# Antibody mutations at the NdhS interface

The target is NADH dehydrogenase subunit S (NdhS) from Thermosynechococcus.

Target sequence: MASDLIITILPGMTVKVTNPNDTYYQFQGIVQRVTDGKVAVLFEGGNWDKLVTFQASELEPVVSTPKKKAQAKK

Starting antibody Fv, numbered sequentially along each chain: VH: QVQLVQSGAEVKKPGASVKVSCKASGYTFTSSLIHWVRQAPGQGLEWMGYILPGGGETNYHQNFKDRVTMTRDTSISTAYMELSRLRSDDTAVYYCARVDLETDNWNIMDPWGQGTTVTVSS VL: DIVMSQSPSSLSASVGDRVTITCKSSQSVTFKDFGTNELAWYQQKPGKSPKLLIYWADKLESGVPDRFSGSGSGTDFTLTISSLQPEDFATYYCQQYLIYWTFGQGTKLEIK

The two are predicted to dock like this:
């Protein structure tokens, strides 16, 4: 139960776009917001930054992902 | 209550480094972002970067990227900001601020630490 | 960075006055996917850390008196204090949080 529901994408993480059909394929960016299965990713583009929204399934963490343990209560 | 308590004032010479601590209490430390923001005397607020305490991921503003290091020690719920190669215009009050990742307001800084005055003088 | 410009830089007012402070961003701070304005207002008293007043441009933070209100969208935002109290003399900052975090230069509100 808890081990199968690991929340791997949180705001502040660096992620890589894994959808090969996406314009941003293999680009890395920083997660700015996660809501309703949408993940807003901020890409650094030299002299400009761009905020683009993806489905969580289109992204992969670049560094180790904080493991969210399913806790009964605090 | 949720609190961020920072280390005391520092006086440094140009070229030195400073490491400011920010101890969190009243919430789960790893469920938040810790931002660092500074304020030069009589000036406005300047965002420096953040750390995600759970995994230790960091993001630094371009102006600080080659001089700042943000770390944490989760066993004592404490975040750290170290600024190296100090110069006189680094004189400022340095604040830590929390963003709660378990709410829909993931980018709102609340609460702030009390601030740490760092004075850099020759 | 998105540049935030506040106006005025300072003002003098009396207890009981209505005060309006404006904030303009160099580009829209609307989060298109959610229709929210990613803008906050903070109050800072001398020697103290900033205190959050308003988020999403017009939502009052818990515990903040209702004489404070925010309005605006896109690039133009306003903080209003409907009837100044002695404790409201402070510096006020707007902040965008759509793309990174940038603050306005501040507006100092002084007693007349």
């Amino acid at each position: 139960m808890a081990s199968d529901l690991i929340i791997t994408i949180l705001p502040g993480m660096t992620v890589k776009v894994t959808n090969p059909n996406d314009t941003y394929y293999q680009f890395q960016g920083i997660v700015q917001r996660v809501t309703d299965g949408k993940v807003a990713v901020l890409f650094e583009g030299g002299n400009w930054d761009k905020l683009v929204t993806f489905q969580a399934s289109e992204l992969e963490p670049v560094v180790s992902t904080p493991k969210k343990k399913a806790q009964a209560k605090k | 209550q949720v609190q961020l308590v920072q280390s005391g004032a520092e006086v440094k010479k140009p070229g030195a480094s400073v490491k400011v601590s920010c101890k969190a209490s009243g919430y789960t430390f790893t469920s938040s972002l810790i931002h660092w923001v500074r304020q030069a005397p009589g000036q406005g607020l300047e965002w420096m970067g953040y750390i995600l305490p759970g995994g230790g991921e960091t993001n630094y503003h371009q102006n600080f990227k080659d001089r700042v290091t943000m770390t944490r020690d989760t066993s004592i719920s404490t975040a750290y900001m170290e600024l190296s190669r100090l110069r006189s215009d680094d004189t400022a009050v340095y604040y830590c601020a929390r963003v709660d990742l378990e709410t829909d307001n993931w980018n709102i800084m609340d609460p702030w630490g009390q601030g740490t005055t760092v004075t850099v003088s020759s | 960075d998105i540049v935030m410009s506040q106006s005025p830089s300072s003002l003098s007012a009396s207890v009981g006055d209505r005060v309006t402070i404006t904030c303009k961003s160099s580009q829209s701070v609307t989060f298109k996917d959610f229709g929210t304005n990613e803008l906050a207002w903070y109050q800072q008293k001398p020697g103290k850390s900033p205190k959050l007043l308003i988020y999403w441009a017009d939502k009052l933070e818990s515990g903040v008196p209702d004489r404070f209100s925010g309005s605006g969208s896109g690039t133009d935002f306003t903080l209003t204090i409907s009837s100044l109290q002695p404790e409201d003399f402070a510096t006020y900052y707007c902040q965008q949080y759509l793309i990174y975090w940038t603050f306005g230069q501040g507006t100092k509100l002084e007693i007349k």

All structures and effects here are computed rather than measured, with each effect resting on a structure predictor's interface score.

## Heavy L to I at position 33

Does moving a methyl branch in CDR-H1 matter? Predicted binding is about the same, so the starting design remains the baseline. Isoleucine rests against target P11, which leucine only grazes, but the closer fit brings no clear benefit.

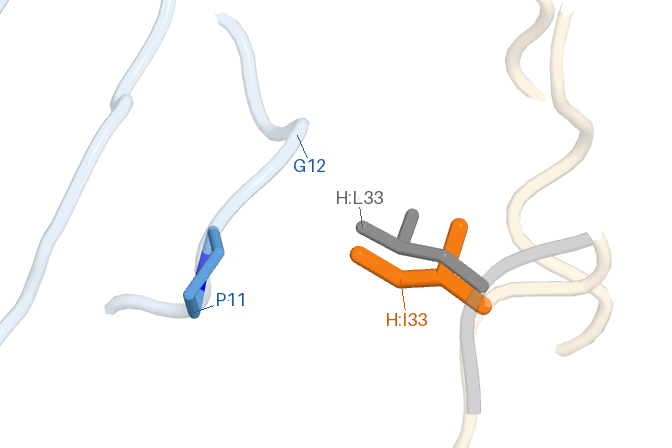
Heavy L to I at position 33 beside target P11 and G12, with the old side chain gray, the new orange and target residues blue. In every panel, a dashed line is a polar contact in that particular model; the text counts only contacts that most of the models share.

## Heavy Y to S at 50, heavy L to I at 101, light T to W at 36

What happens when three loops change together? The variant is inferior by the score. In the baseline, heavy Y50 hydrogen-bonds to the target G12 backbone, heavy L101 meets target P11, and light T36 brushes target R33. The variant cannot be placed reliably, so its contacts offer no explanation.

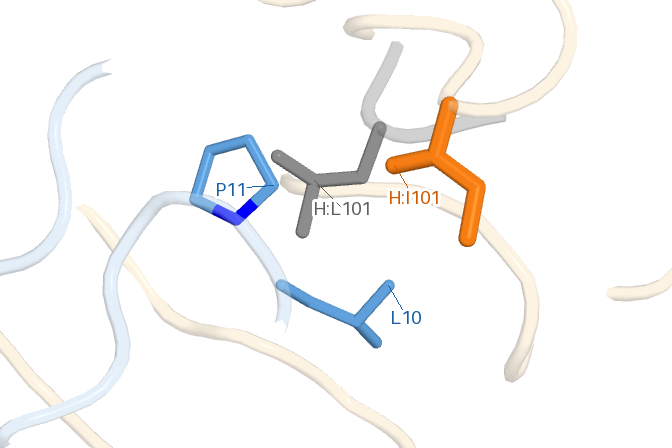
Heavy L to I at position 101, with target L10 and P11.

## Heavy W to Q at position 106

How does an amide compare with a large ring in CDR-H3? Predicted binding is stronger, and this becomes the baseline. Tryptophan lies against target P11 and V34; glutamine keeps the first contact and hydrogen-bonds to the V34 backbone. Satisfying that polar group plausibly outweighs the loss of heavy Y50's bond to target G12.

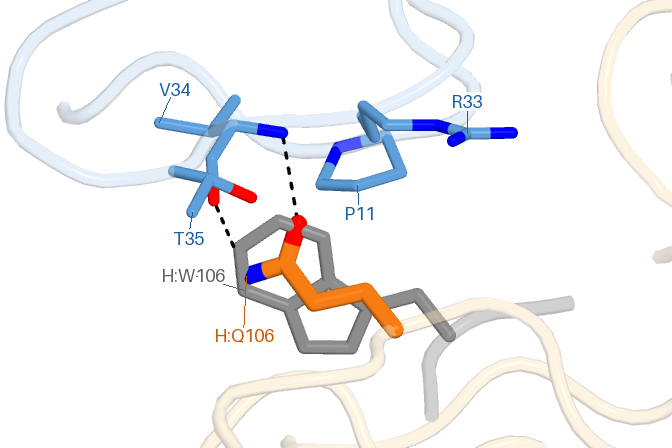
Heavy W to Q at position 106, with target P11 and V34.

## Light Y to R at position 100

What does a positive charge do in CDR-L3? It gives a better predicted binder and is carried forward. Tyrosine touches target L42 and hydrogen-bonds to target E44, whereas arginine forms salt bridges with target E44 and D49. Matching this acidic pair probably explains the gain. Hydrogen bonds also appear from heavy N107 to the target Q32 backbone and from light T36 to target R33.

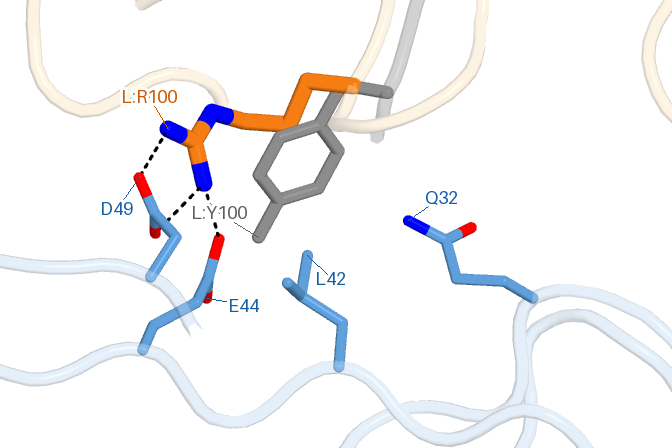
Light Y to R at position 100, with target L42, E44 and D49.

## Heavy G to V at 54, heavy G to N at 55, light W to Y at 101

What if two CDR-H2 glycines gain side chains while a CDR-L3 ring shrinks? The combination is superior by the score, and all three mutations join the baseline.

Neither glycine has a steady target contact; now heavy V54 grazes target L10 and T65, and heavy N55 meets target V63. Light 101 skims target Q32 either way. New hydrogen bonds link heavy E57 to target T14, and heavy N107 and the light Y97 backbone to target Q32. The broader interface may help, but no single mutation can be credited.

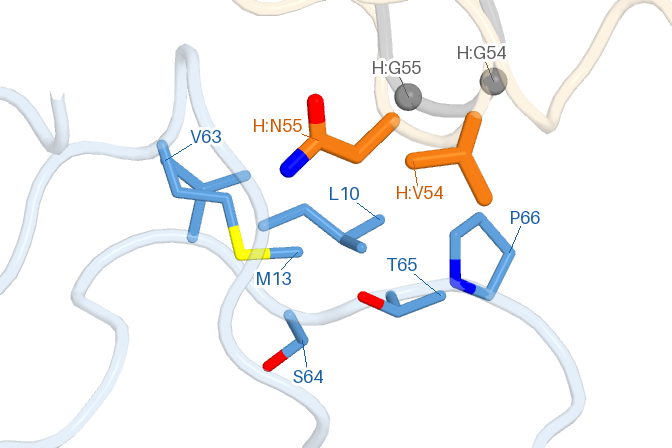
Heavy G to V at position 54 and G to N at position 55, with target L10, V63 and T65.

## Heavy Q to W at position 106

How does tryptophan fare in these new surroundings? Predicted binding is weaker. The ring again covers target P11 and V34, but the bond to the V34 backbone disappears, as does one from heavy N107 to target Q32. Glutamine's advantage thus holds in two backgrounds.

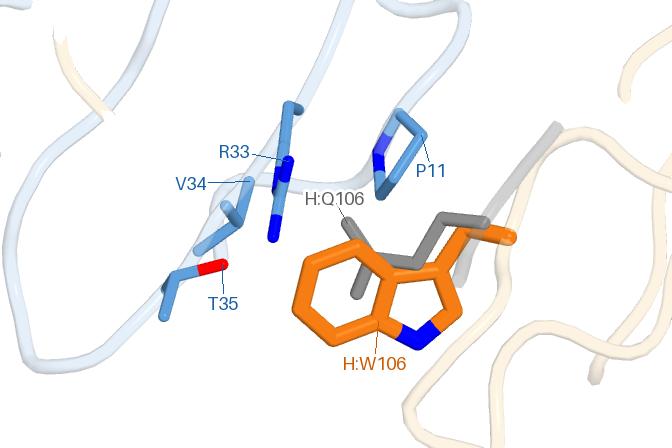
Heavy Q to W at position 106, with target P11 and V34.

## Heavy Q to I at position 106

And a smaller hydrophobic residue? This is a poorer predicted binder than the baseline. Isoleucine makes no lasting target contact, suggesting that glutamine's reach and hydrogen bonding both matter.

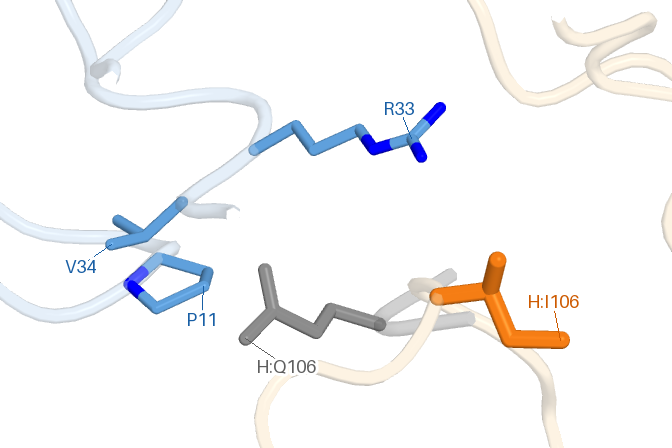
Heavy Q to I at position 106, with target P11, R33 and V34.

## Heavy E to Y at position 57

Can a phenol replace a carboxylate in CDR-H2? The variant is inferior by the score. Glutamate hydrogen-bonds to both backbone and side chain of target T14. Tyrosine leans on target M13 and T14 and bonds to the target V62 backbone instead, apparently an inadequate exchange.

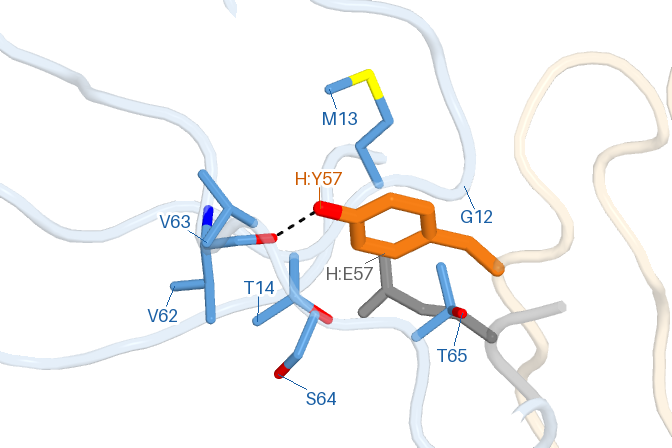
Heavy E to Y at position 57, with target M13, T14 and V62.

## Heavy N to F at 55, heavy L to V at 101, light I to A at 99

What follows from enlarging one side chain and trimming two? Predicted binding weakens. Heavy 55 trades target V63 for I7 and M13, heavy 101 keeps target P11, and light 99 keeps target L42 but loses D49. Heavy L52 also loses target G12 and M13, perhaps displaced by the phenylalanine, though the three effects cannot be separated.

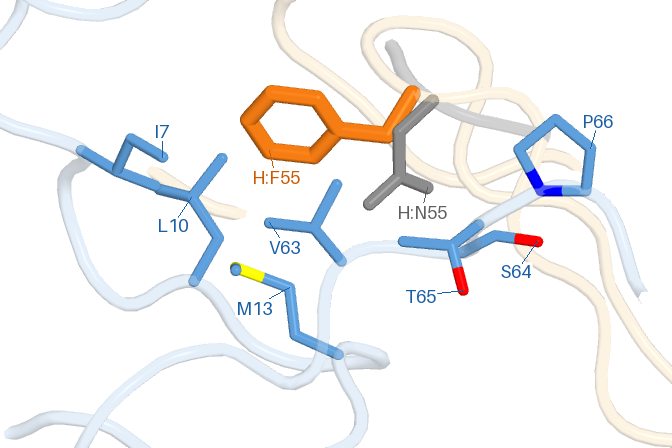
Heavy N to F at position 55, with target I7, M13 and V63.

## Light Y to F at position 97

Does this CDR-L3 hydroxyl matter? The two designs are comparable by the score, and the baseline stays. Both residues bond to target Q32 through their own backbone, which probably makes the hydroxyl dispensable.

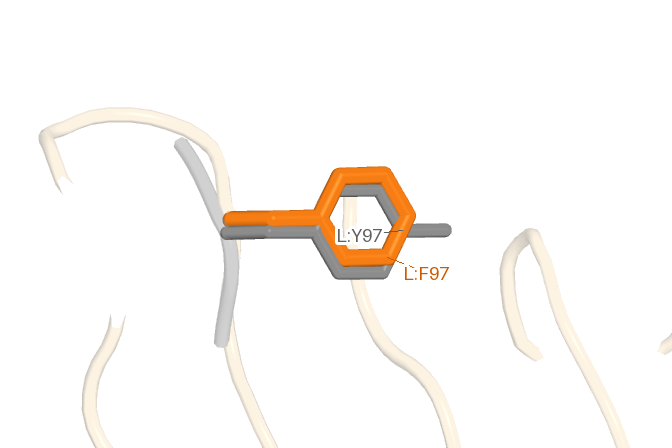
Light Y to F at position 97, with no target residue near enough to draw.

## Heavy L to H at position 52

How does a polar ring serve here in CDR-H2? It makes a poorer predicted binder. Leucine contacts target G12 and M13, while histidine retains only G12. The nonpolar methionine probably prefers a hydrophobic neighbor.

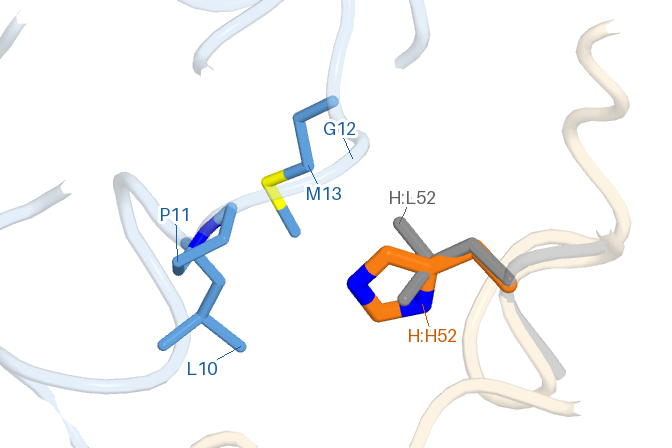
Heavy L to H at position 52, with target G12 and M13.

## Heavy D to N at 104, light F to Y at 34, light L to F at 98

What do three conservative mutations add up to? Predicted binding is essentially unchanged, and none is kept. Heavy 104 remains peripheral. Light Y34 adds a hydrogen bond to the target K38 backbone, and the light F98 backbone adds one to target Q32, while heavy N107 loses one there. Extra bonds need not improve a prediction.

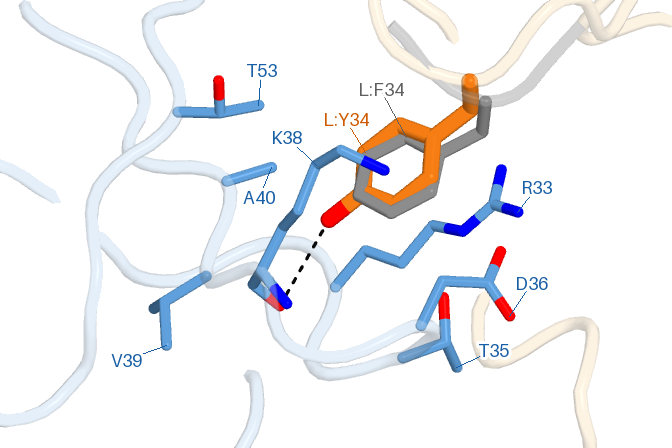
Light F to Y at position 34, with target R33, K38, A40 and T53.

## Heavy E to A at 57, heavy Q to W at 106, light T to E at 36

What if one acid leaves, another arrives and tryptophan returns? Predicted binding is far weaker, and the antibody shifts on the target. Light 36 exchanges its hydrogen bond to target R33 for a salt bridge, but heavy 57 and 106 lose their bonds to target T14 and V34. Those losses plausibly contribute, although no mutation's share is isolated.

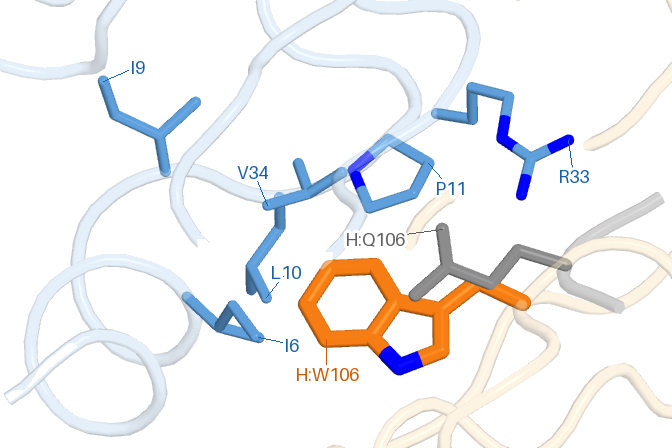
Heavy Q to W at position 106, with target L10, P11 and V34.

## Light F to V at position 31

Can valine do the work of this CDR-L1 ring? The result is inferior by the score. Phenylalanine spans target A40 and L51, whereas valine reaches only L51. Heavy N107 and light Y97 also lose bonds to target Q32, so the ring may help seat neighboring loops.

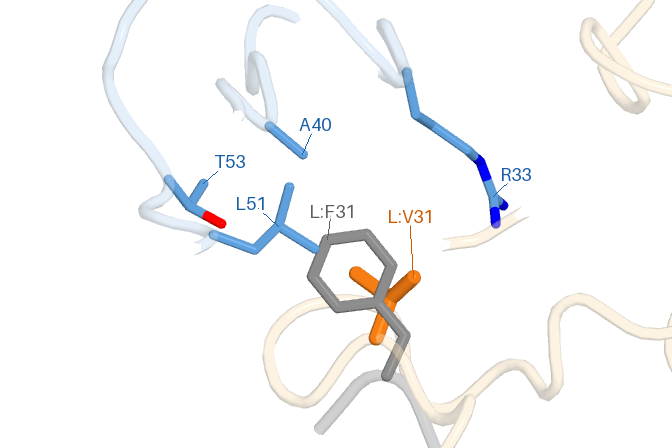
Light F to V at position 31, with target A40 and L51.

## Heavy L to S at 52, heavy D to K at 104, light F to W at 34

How do a smaller residue, a reversed charge and a larger ring combine? They yield a poorer predicted binder. Heavy S52 gives up target G12 and M13, heavy 104 stays marginal, and light W34 keeps phenylalanine's partners. The loss at heavy 52 echoes the histidine trial, making it a plausible but unproven cause.

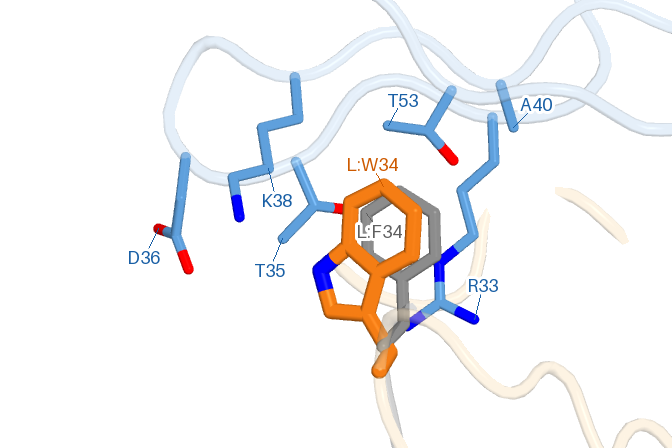
Light F to W at position 34, with target R33, T35, K38 and A40.

## What NdhS wants from a binder

The best design in the series carries heavy V54, N55 and Q106 with light R100 and Y101. Its predicted binding is far stronger than the start's, and its interface is modelled with confidence.

Final sequence: VH: QVQLVQSGAEVKKPGASVKVSCKASGYTFTSSLIHWVRQAPGQGLEWMGYILPVNGETNYHQNFKDRVTMTRDTSISTAYMELSRLRSDDTAVYYCARVDLETDNQNIMDPWGQGTTVTVSS VL: DIVMSQSPSSLSASVGDRVTITCKSSQSVTFKDFGTNELAWYQQKPGKSPKLLIYWADKLESGVPDRFSGSGSGTDFTLTISSLQPEDFATYYCQQYLIRYTFGQGTKLEIK

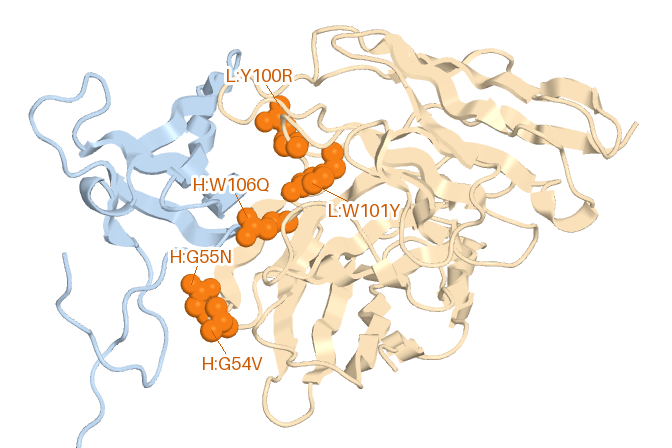
The final complex, with the target pale blue, the binder pale orange and side chains that differ from the start as orange spheres.

The predictions favor well-placed polar groups: glutamine at heavy 106 for the target V34 backbone, glutamate at heavy 57 for target T14, and arginine at light 100 for target E44 and D49. They also favor hydrophobic cover, with leucine at heavy 52 against target M13 and phenylalanine at light 31 across target A40 and L51.

Heavy V54, heavy N55 and light Y101 are supported only as a group. Heavy N107 bonding to target Q32 and light E38 pairing with target R33 also belong to the modelled interface, though neither is varied.

The predictions disfavor tryptophan or isoleucine at heavy 106, tyrosine at heavy 57, histidine at heavy 52 and valine at light 31. The pattern suggests avoiding trades of these polar bonds for bulk, and keeping the hydrophobic contacts large and nonpolar enough to cover their partners.